The binder covered a patch on an orphan protein from Shewanella, where a stretch rich in glycine and proline lay beside a helix bearing both acidic and nonpolar side chains. Further charged residues bordered this surface. The binder itself was a 70-residue minibinder with three helices. All structures and binding effects described here were computed rather than measured.

Target sequence: MSMPKKLSVLCRVEPGCLGPDGREHIEAFCNLAQQAMKHFAVDLVTWTLVPRYDKTLPEMEYSIDNKWLSRSQVSIYFNTLGQDLDTFEEVFNDKLTAFINLYLARKS

Starting binder: DEALRRYQETKAYHALQLRFWKLLRIILPIVRRRARRRGVPNVRRVLRIVRQIVKRIFRREARRIARALQ

In silico complex, binder last:
């Protein structure tokens, strides 16, 4: 019997968001942020946060069953769940911004 | 583009990236508020577009600096 599949969301975080020394901190940040995010939208998505080392790769990638989805496909998928992709991403961006601010405040 | 790749490893690049991230923090709330007042149907799509524009400007500036350092 096939289980319902969750959307996998990969977010690549720019090291520069953590300042000039961001490369030294970005892996620790991603680990902490991922733990803090693990319950956000848990019924809809599985999160992975990693550093954005390869600048040719996008900040957000979405997949189901290891199959990459275009933005149009992700939007359609979200709509079938009664969700809006733009709303989802803005809420996520707000949360990520808050974690970055908290991290930067603790470093000082 | 070898010059860009070298620049992207530097602290100066990451400092520039922070400045653009902080710029977004200032701009996005202003755009959100104005779009809501004007009754824009999909405010969050407007915010996504603005974010894309600022990121494009950042990439252009980073390339300009990288070439100047060659």
């Amino acid at each position: 019997m096939s289980m319902p599949k969750k959307l996998s969301v990969l977010c690549r975080v720019e090291p520069g968001c953590l300042g000039p020394d961001g490369r030294e901190h970005i892996e620790a940040f991603c680990n902490l942020a991922q733990q803090a995010m693990k319950h956000f939208a848990v019924d809809l998505v599985t999160w992975t946060l990693v550093p954005r080392y390869d600048k040719t790769l996008p900040e957000m990638e979405y997949s189901i069953d290891n199959k990459w989805l275009s933005r149009s496909q992700v939007s359609i998928y979200f709509n079938t769940l009664g969700q809006d992709l733009d709303t989802f991403e803005e809420v996520f961006n707000d949360k990520l911004t808050a974690f970055i601010n908290l991290y930067l405040a603790r470093k000082s | 583009d070898e010059a860009l790749r070298r620049y992207q490893e530097t602290k100066a690049y990451h400092a520039l990236q922070l400045r653009f991230w902080k710029l977004l923090r200032i701009i996005l709330p202003i755009v959100r508020r104005r779009a809501r007042r004007r009754g824009v149907p999909n405010v969050r799509r407007v915010l996504r577009i603005v974010r894309q524009i600022v990121k494009r400007i950042f990439r252009r500036e980073a390339r300009r600096i990288a070439r100047a350092l060659q």

In the starting model, binder helix 2 ran along target residues E14 to D21 and reached T97, I100 and N101 on the neighboring target helix. Helix 1 met the target's R23 and K55, while helix 3 faced its acidic E59, D86 and E90. Each step made one or two replacements in the best design so far, initially the starting binder.

The first step, Q17→I in binder helix 2, was predicted to bind far worse than the start. The glutamine had rested against target E14 and G16, hydrogen bonding to E14 and to the backbone of G16. An isoleucine side chain can make neither bond, so it may have left those polar groups without partners. The variant could not be placed reliably on the target, which made this an inference from the old contacts alone.

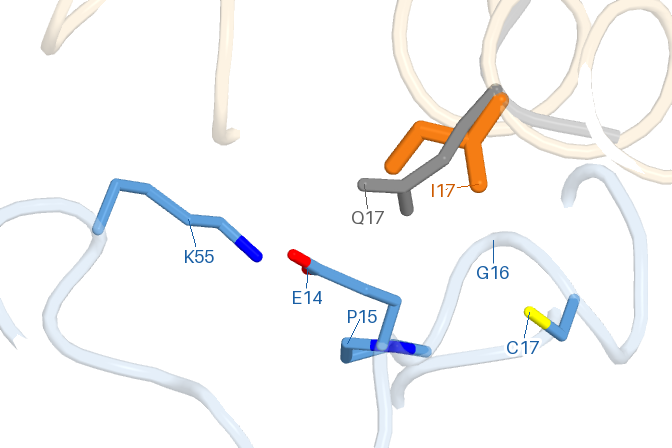
Q17→I overlaid on the earlier pose, with the old side chain gray, the new one orange, and target residues including E14 and G16 blue. Dashes in these pictures mark polar contacts in a single prediction; the text goes by what most predictions agree on, which may be fewer bonds.

The binder with R48→V + R51→E was expected to hold the target far less avidly than the start. Both helix 3 arginines had formed salt bridges, R48 with target D86 and R51 with target E90, although R48 also lay against the like-charged target R71. No dependable pose emerged for the variant. Removing two positive charges and adding a negative one probably suited this acidic surface poorly, but the blame could not be divided between the replacements.

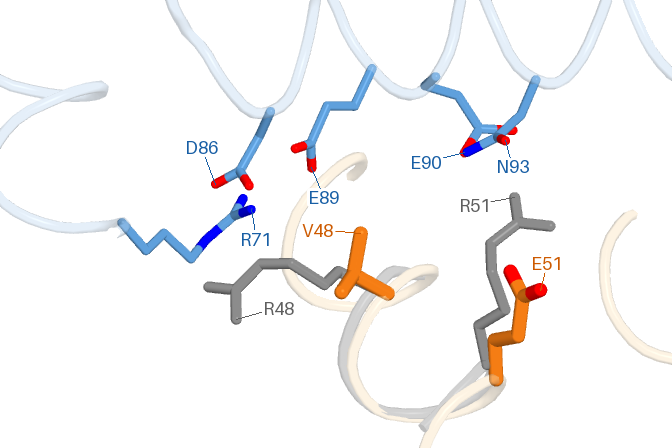
R48→V + R51→E on the earlier pose, near target R71, D86 and E90.

H14→R in helix 2 likely made a much poorer binder than the start. The histidine had nestled among target P15, G16, P20 and R23. Arginine is longer and carries a full positive charge, so it may have fitted badly there or been repelled by target R23. The modelled complex was too uncertain to distinguish these possibilities.

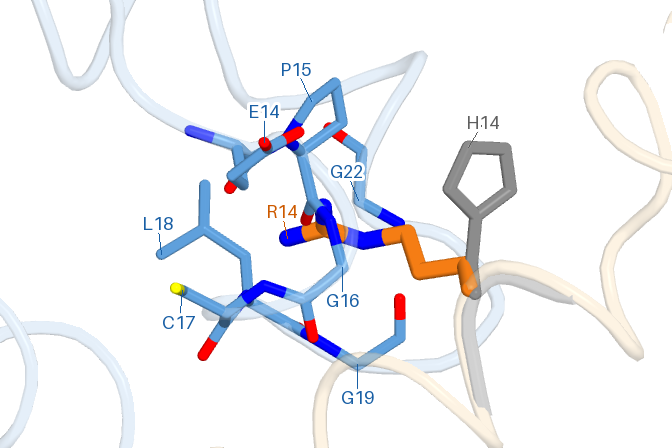
H14→R on the earlier pose, beside target residues E14 to G19.

Evaluating E9→A + R32→A suggested much poorer binding. Binder E9 in helix 1 had formed a salt bridge with target R23, and binder R32 in helix 2 had formed one with target E90. Alanine could preserve neither, and the variant found no convincing position on the target. Either loss, or the two together, might have been responsible.

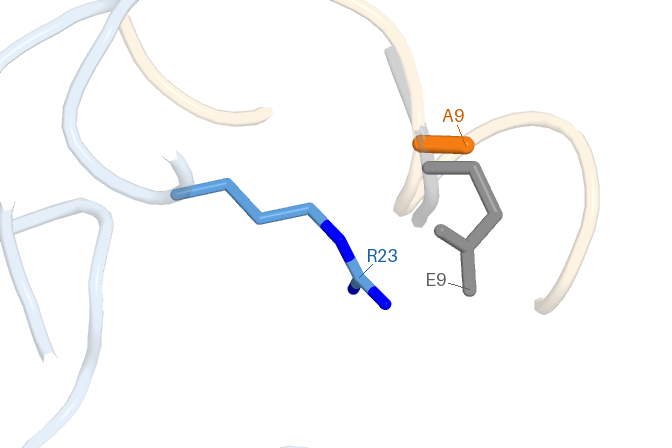
E9→A on the earlier pose, opposite target R23.

The prediction for Q8→M was that it greatly weakened binding. In helix 1, Q8 had leaned on target K55 without an identified hydrogen bond. Methionine has a similar reach but lacks the polar amide, which may have been the better neighbor for a lysine. That modest contact did not explain so large an effect, and the variant offered no trustworthy structure to inspect.

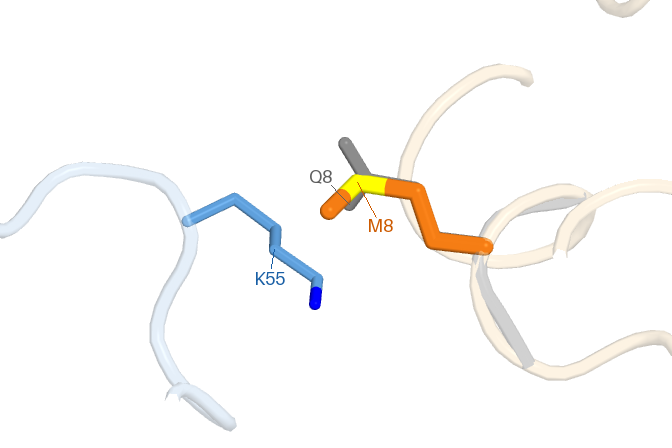
Q8→M on the earlier pose, next to target K55.

The computed effect of Y13→W + R51→Y was strongly detrimental. Binder Y13 in helix 2 had also lain against target K55, while R51 had paired with target E90. Tryptophan enlarged the first side chain, and tyrosine removed the charge from the second. Crowding and a lost salt bridge were both plausible causes, but the variant's placement was unresolved and neither replacement was tested alone.

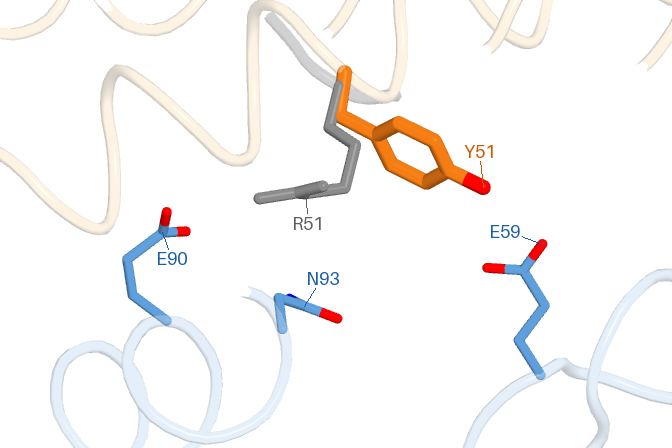
R51→Y on the earlier pose, with target E59, E90 and N93.

Compared with the start, Q17→M was predicted to bind far worse, again without a well-defined pose. Methionine is flexible and unbranched, so the branched shape of isoleucine could not account for both results at this position. What the two replacements shared was the loss of the amide. That pointed to the hydrogen bonds with target E14 and the G16 backbone as the likely value of glutamine.

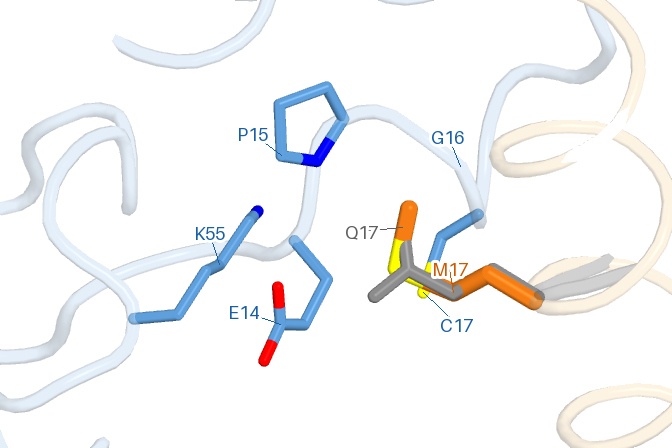
Q17→M on the earlier pose, facing target E14 and G16.

With R45→P, the binder was expected to engage the target far less avidly than the start. R45 had only grazed target D86, so there was little direct contact to lose. Proline, however, lacks the backbone hydrogen used in helical hydrogen bonding and restricts the shape of the chain. It may have distorted helix 3, although the complex was modelled too uncertainly to show this.

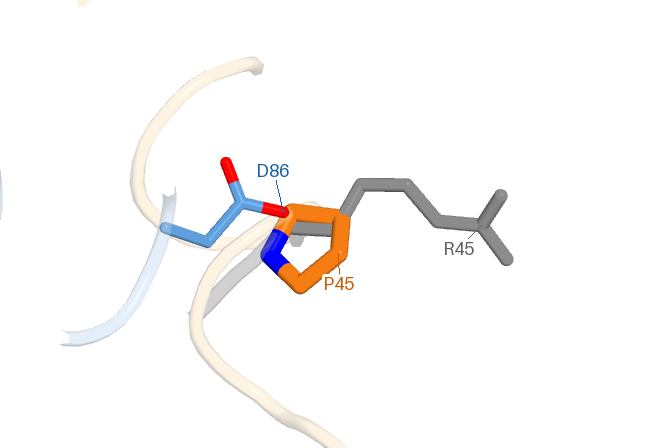
R45→P on the earlier pose, near target D86.

L18→F in binder helix 2 likely gave a far better binder than the start. The leucine had touched target C17 and G19, and phenylalanine kept both contacts while reaching G16 and L104 as well. Glycines leave the backbone exposed, offering a surface on which a flat ring can lie. The ring probably helped by covering that surface and spanning the gap to the target's nonpolar L104. This variant became the best design so far.

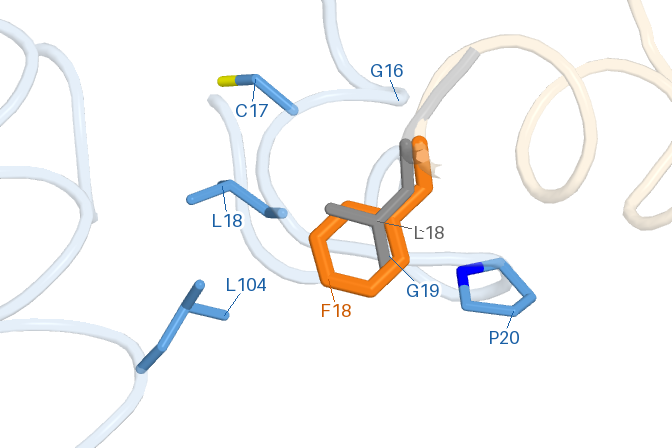
Binder L18→F among target G16, C17, G19 and L104.

Modelling R25→Q on top of F18 suggested better binding. In helix 2, the arginine had pressed against target T97 and hydrogen bonded to N101, whereas glutamine only brushed T97. These diminished contacts did not explain the gain. A shorter, neutral side chain may simply have been less costly to hold beside uncharged residues. Q25 was carried forward with F18.

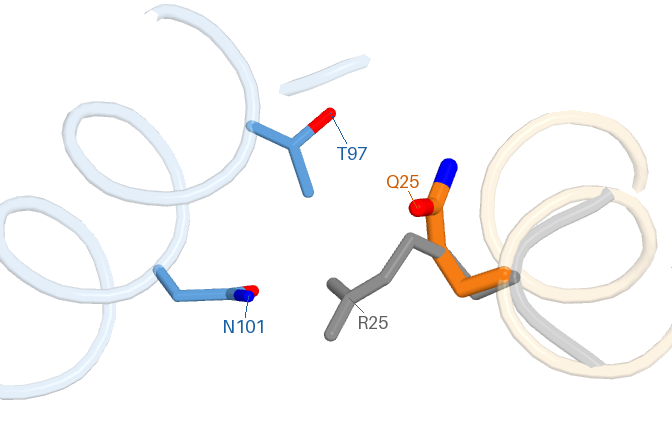
R25→Q beside target T97 and N101.

The expectation for A15→W was that it weakened binding relative to the best design so far. Alanine at this helix 2 position had sat against target P20, and tryptophan touched the same proline without finding another partner. Aromatic rings often stack well on proline, but here the added bulk apparently brought no benefit and may have been awkward to accommodate.

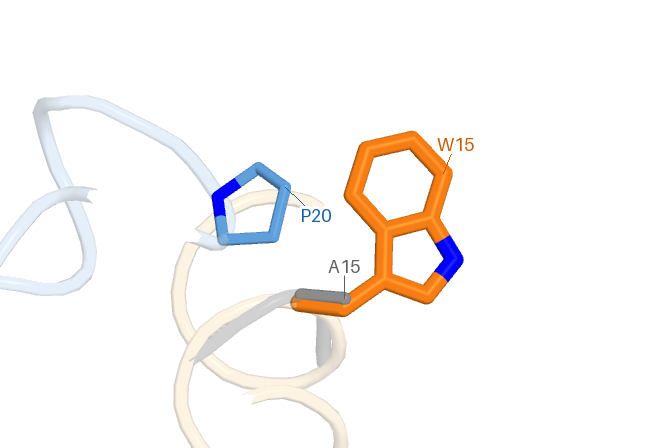
A15→W against target P20.

The predicted effect of A15→Y was also detrimental. Tyrosine likewise contacted only target P20, as alanine already had. Together, the two steps suggested that a broad, rigid ring fitted this position poorly, although the contacts revealed no specific clash. A15 stayed.

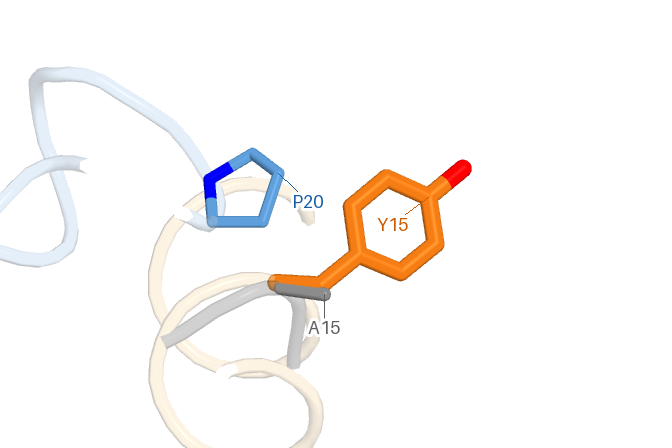
A15→Y against target P20.

Against the best design so far, R45→N was computed to bind worse. Asparagine, like arginine, made only glancing contact with target D86, and binder N42 gained a hydrogen bond to that aspartate. The contacts therefore gave no clear reason for the decline. Both asparagine and the earlier proline remove a positive charge near an acidic surface and favor helices less than arginine does, so either property might have mattered.

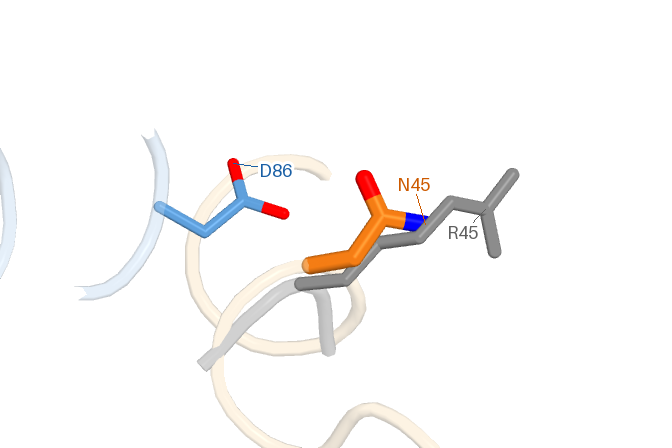
R45→N near target D86.

The binder with K11→I was predicted to hold the target far less avidly than the best design so far. K11, near the beginning of helix 2, had formed a salt bridge with D21 in a target loop. Isoleucine offered neither the charge nor the reach for that pairing, and the variant had no reliable docked arrangement. The bridge may have helped fix this end of the helix in place.

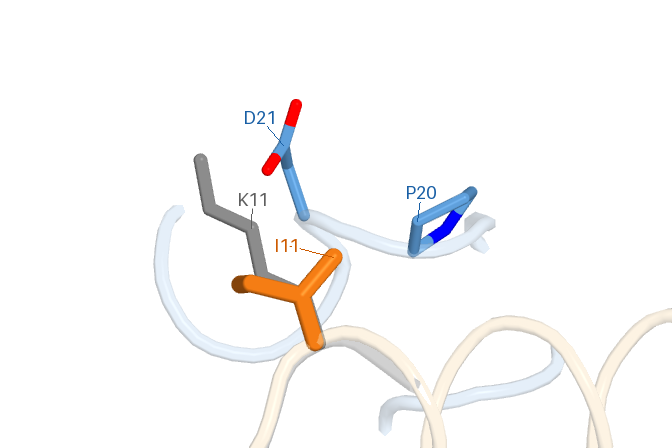
K11→I on the earlier pose, with target P20 and D21.

K11→Y + F18→L likely produced a much poorer binder than the best design so far, and its position on the target was uncertain. Tyrosine removed the charge that had paired with target D21, while leucine gave up the ring that had reached target G16 and L104. Earlier steps made both losses plausible causes, but this pair could not show whether tyrosine alone was tolerable. K11 and F18 were retained.

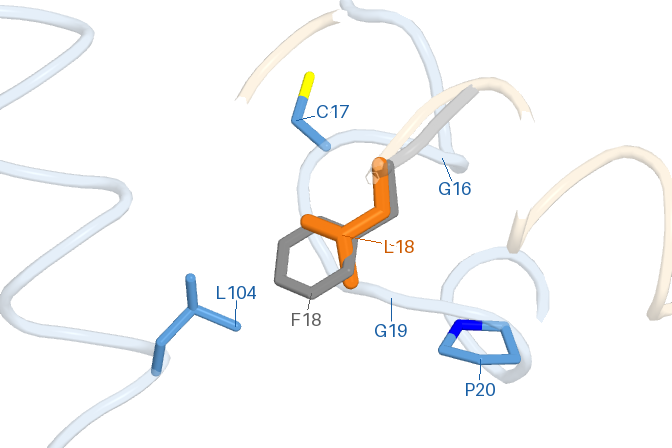
F18→L on the earlier pose, among target G16, C17, G19 and L104.

Assessing R51→N suggested poorer binding. In the best design so far, R51 lay against target N93 rather than bridging to E90 as it had at the start. The shorter asparagine kept no consistent contact with the target. Arginine's reach, perhaps together with its charge near the acidic helix, seemed useful, which agreed with the paired steps that had put glutamate or tyrosine here.

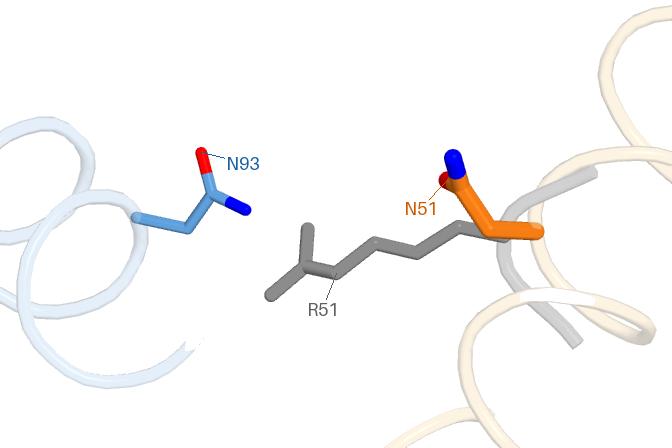
R51→N near target N93.

The prediction for R32→E was that it left binding about unchanged, and R32 was kept. The arginine had formed salt bridges with target E90 and D94, whereas glutamate had no lasting partner. The contacts did not explain why reversing the charge cost so little, though exposed salt bridges often contribute little because water competes for both partners. In hindsight, suspicion for the E9→A + R32→A result shifted toward E9, with the caution that both the background and the replacement at position 32 differed.

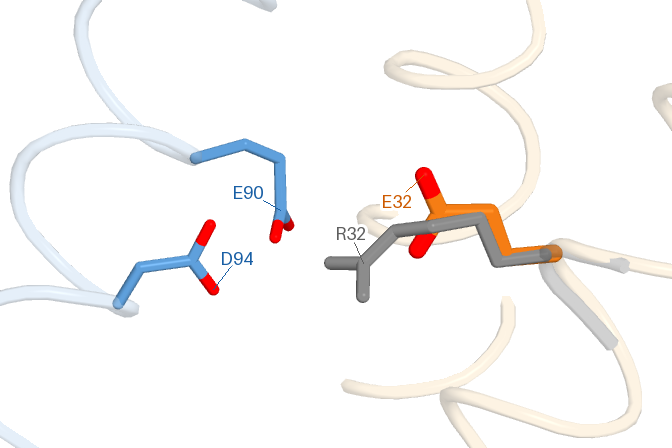
R32→E opposite target E90 and D94.

The modelled effect of W21→F + R44→P on binding was favorable. In helix 2, phenylalanine preserved tryptophan's contacts with target C17 and I100 using a smaller ring. In helix 3, proline still touched target D86 and T87 but gave up arginine's packing and salt bridge with E90. Elsewhere, binder K11 gained contact with target P20, and binder Q25 settled against T97 and hydrogen bonded to N101. Binder F18 lost its packing against target G16, as did binder K55 against target E59.

The smaller ring may have let helix 2 seat differently. Proline is also often tolerated at the very beginning of a helix, which might distinguish position 44 from 45. Neither replacement could be credited separately, and both were carried into the new best design so far.

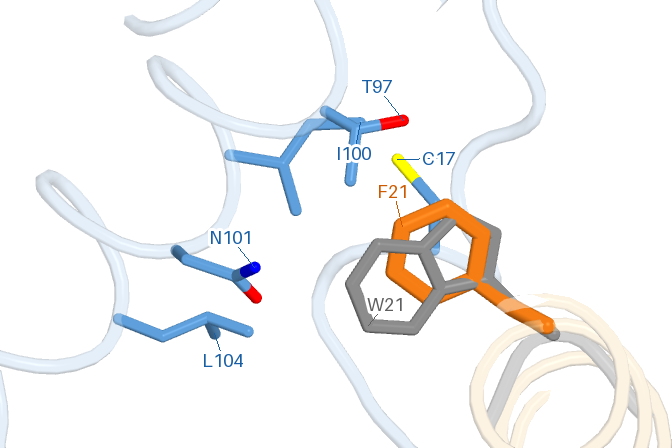
W21→F with target C17, T97, I100, N101 and L104.

Compared with that design, A15→R was predicted to bind about equally well, so alanine remained. Arginine rested against target P20 just as alanine had. Size alone therefore could not explain the results with tryptophan and tyrosine. A flexible chain could probably bend toward solvent where a rigid ring could not.

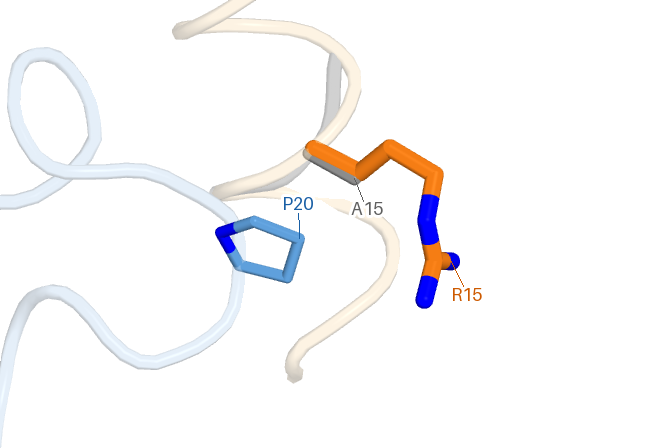
A15→R against target P20.

The best design overall carried L18→F + W21→F + R25→Q + R44→P. It was predicted to bind far better than the start, and its interface was modelled with confidence.

Final binder: DEALRRYQETKAYHALQFRFFKLLQIILPIVRRRARRRGVPNVPRVLRIVRQIVKRIFRREARRIARALQ

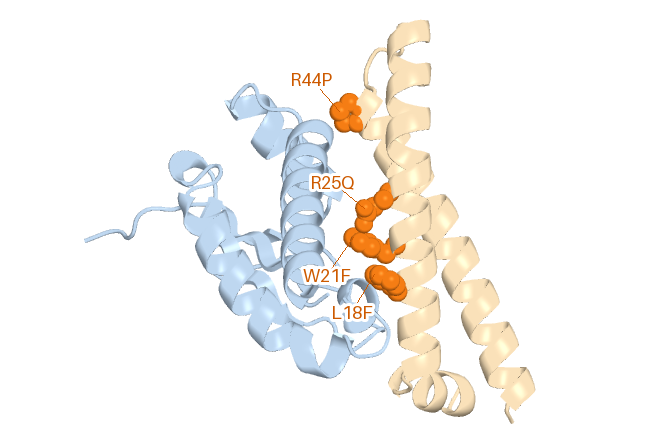
The final complex, with the target pale blue, the binder pale orange, and the side chains that differ from the start shown as orange spheres.

For this target, the predictions favored an interface centered on binder helix 2. Phenylalanine at position 18 gave the clearest gain and finally lay against target C17, L18, G19 and L104. Beside it, an aromatic residue at 21 covered target C17 and I100, and neutral glutamine was preferred to arginine at 25, by target T97 and N101. Specific polar residues appeared just as important: Q17 to hydrogen bond with target E14 and the G16 backbone, a compact H14 among target P15, G16 and P20, and a positive K11 opposite target D21.

Around that center, the predictions favored keeping binder Q8 by target K55, and arginines at 45 and 51 facing the acidic helix. Support for binder E9, Y13 and R48, like that for F21 and P44, came only from paired replacements. Position 32 tolerated a charge reversal despite its salt bridges, and position 15 accepted either alanine or arginine. The changes to avoid, by these predictions, were nonpolar side chains in place of Q8, K11 or Q17, arginine at 14, large rings at 15, proline or asparagine at 45, and a short neutral side chain at 51.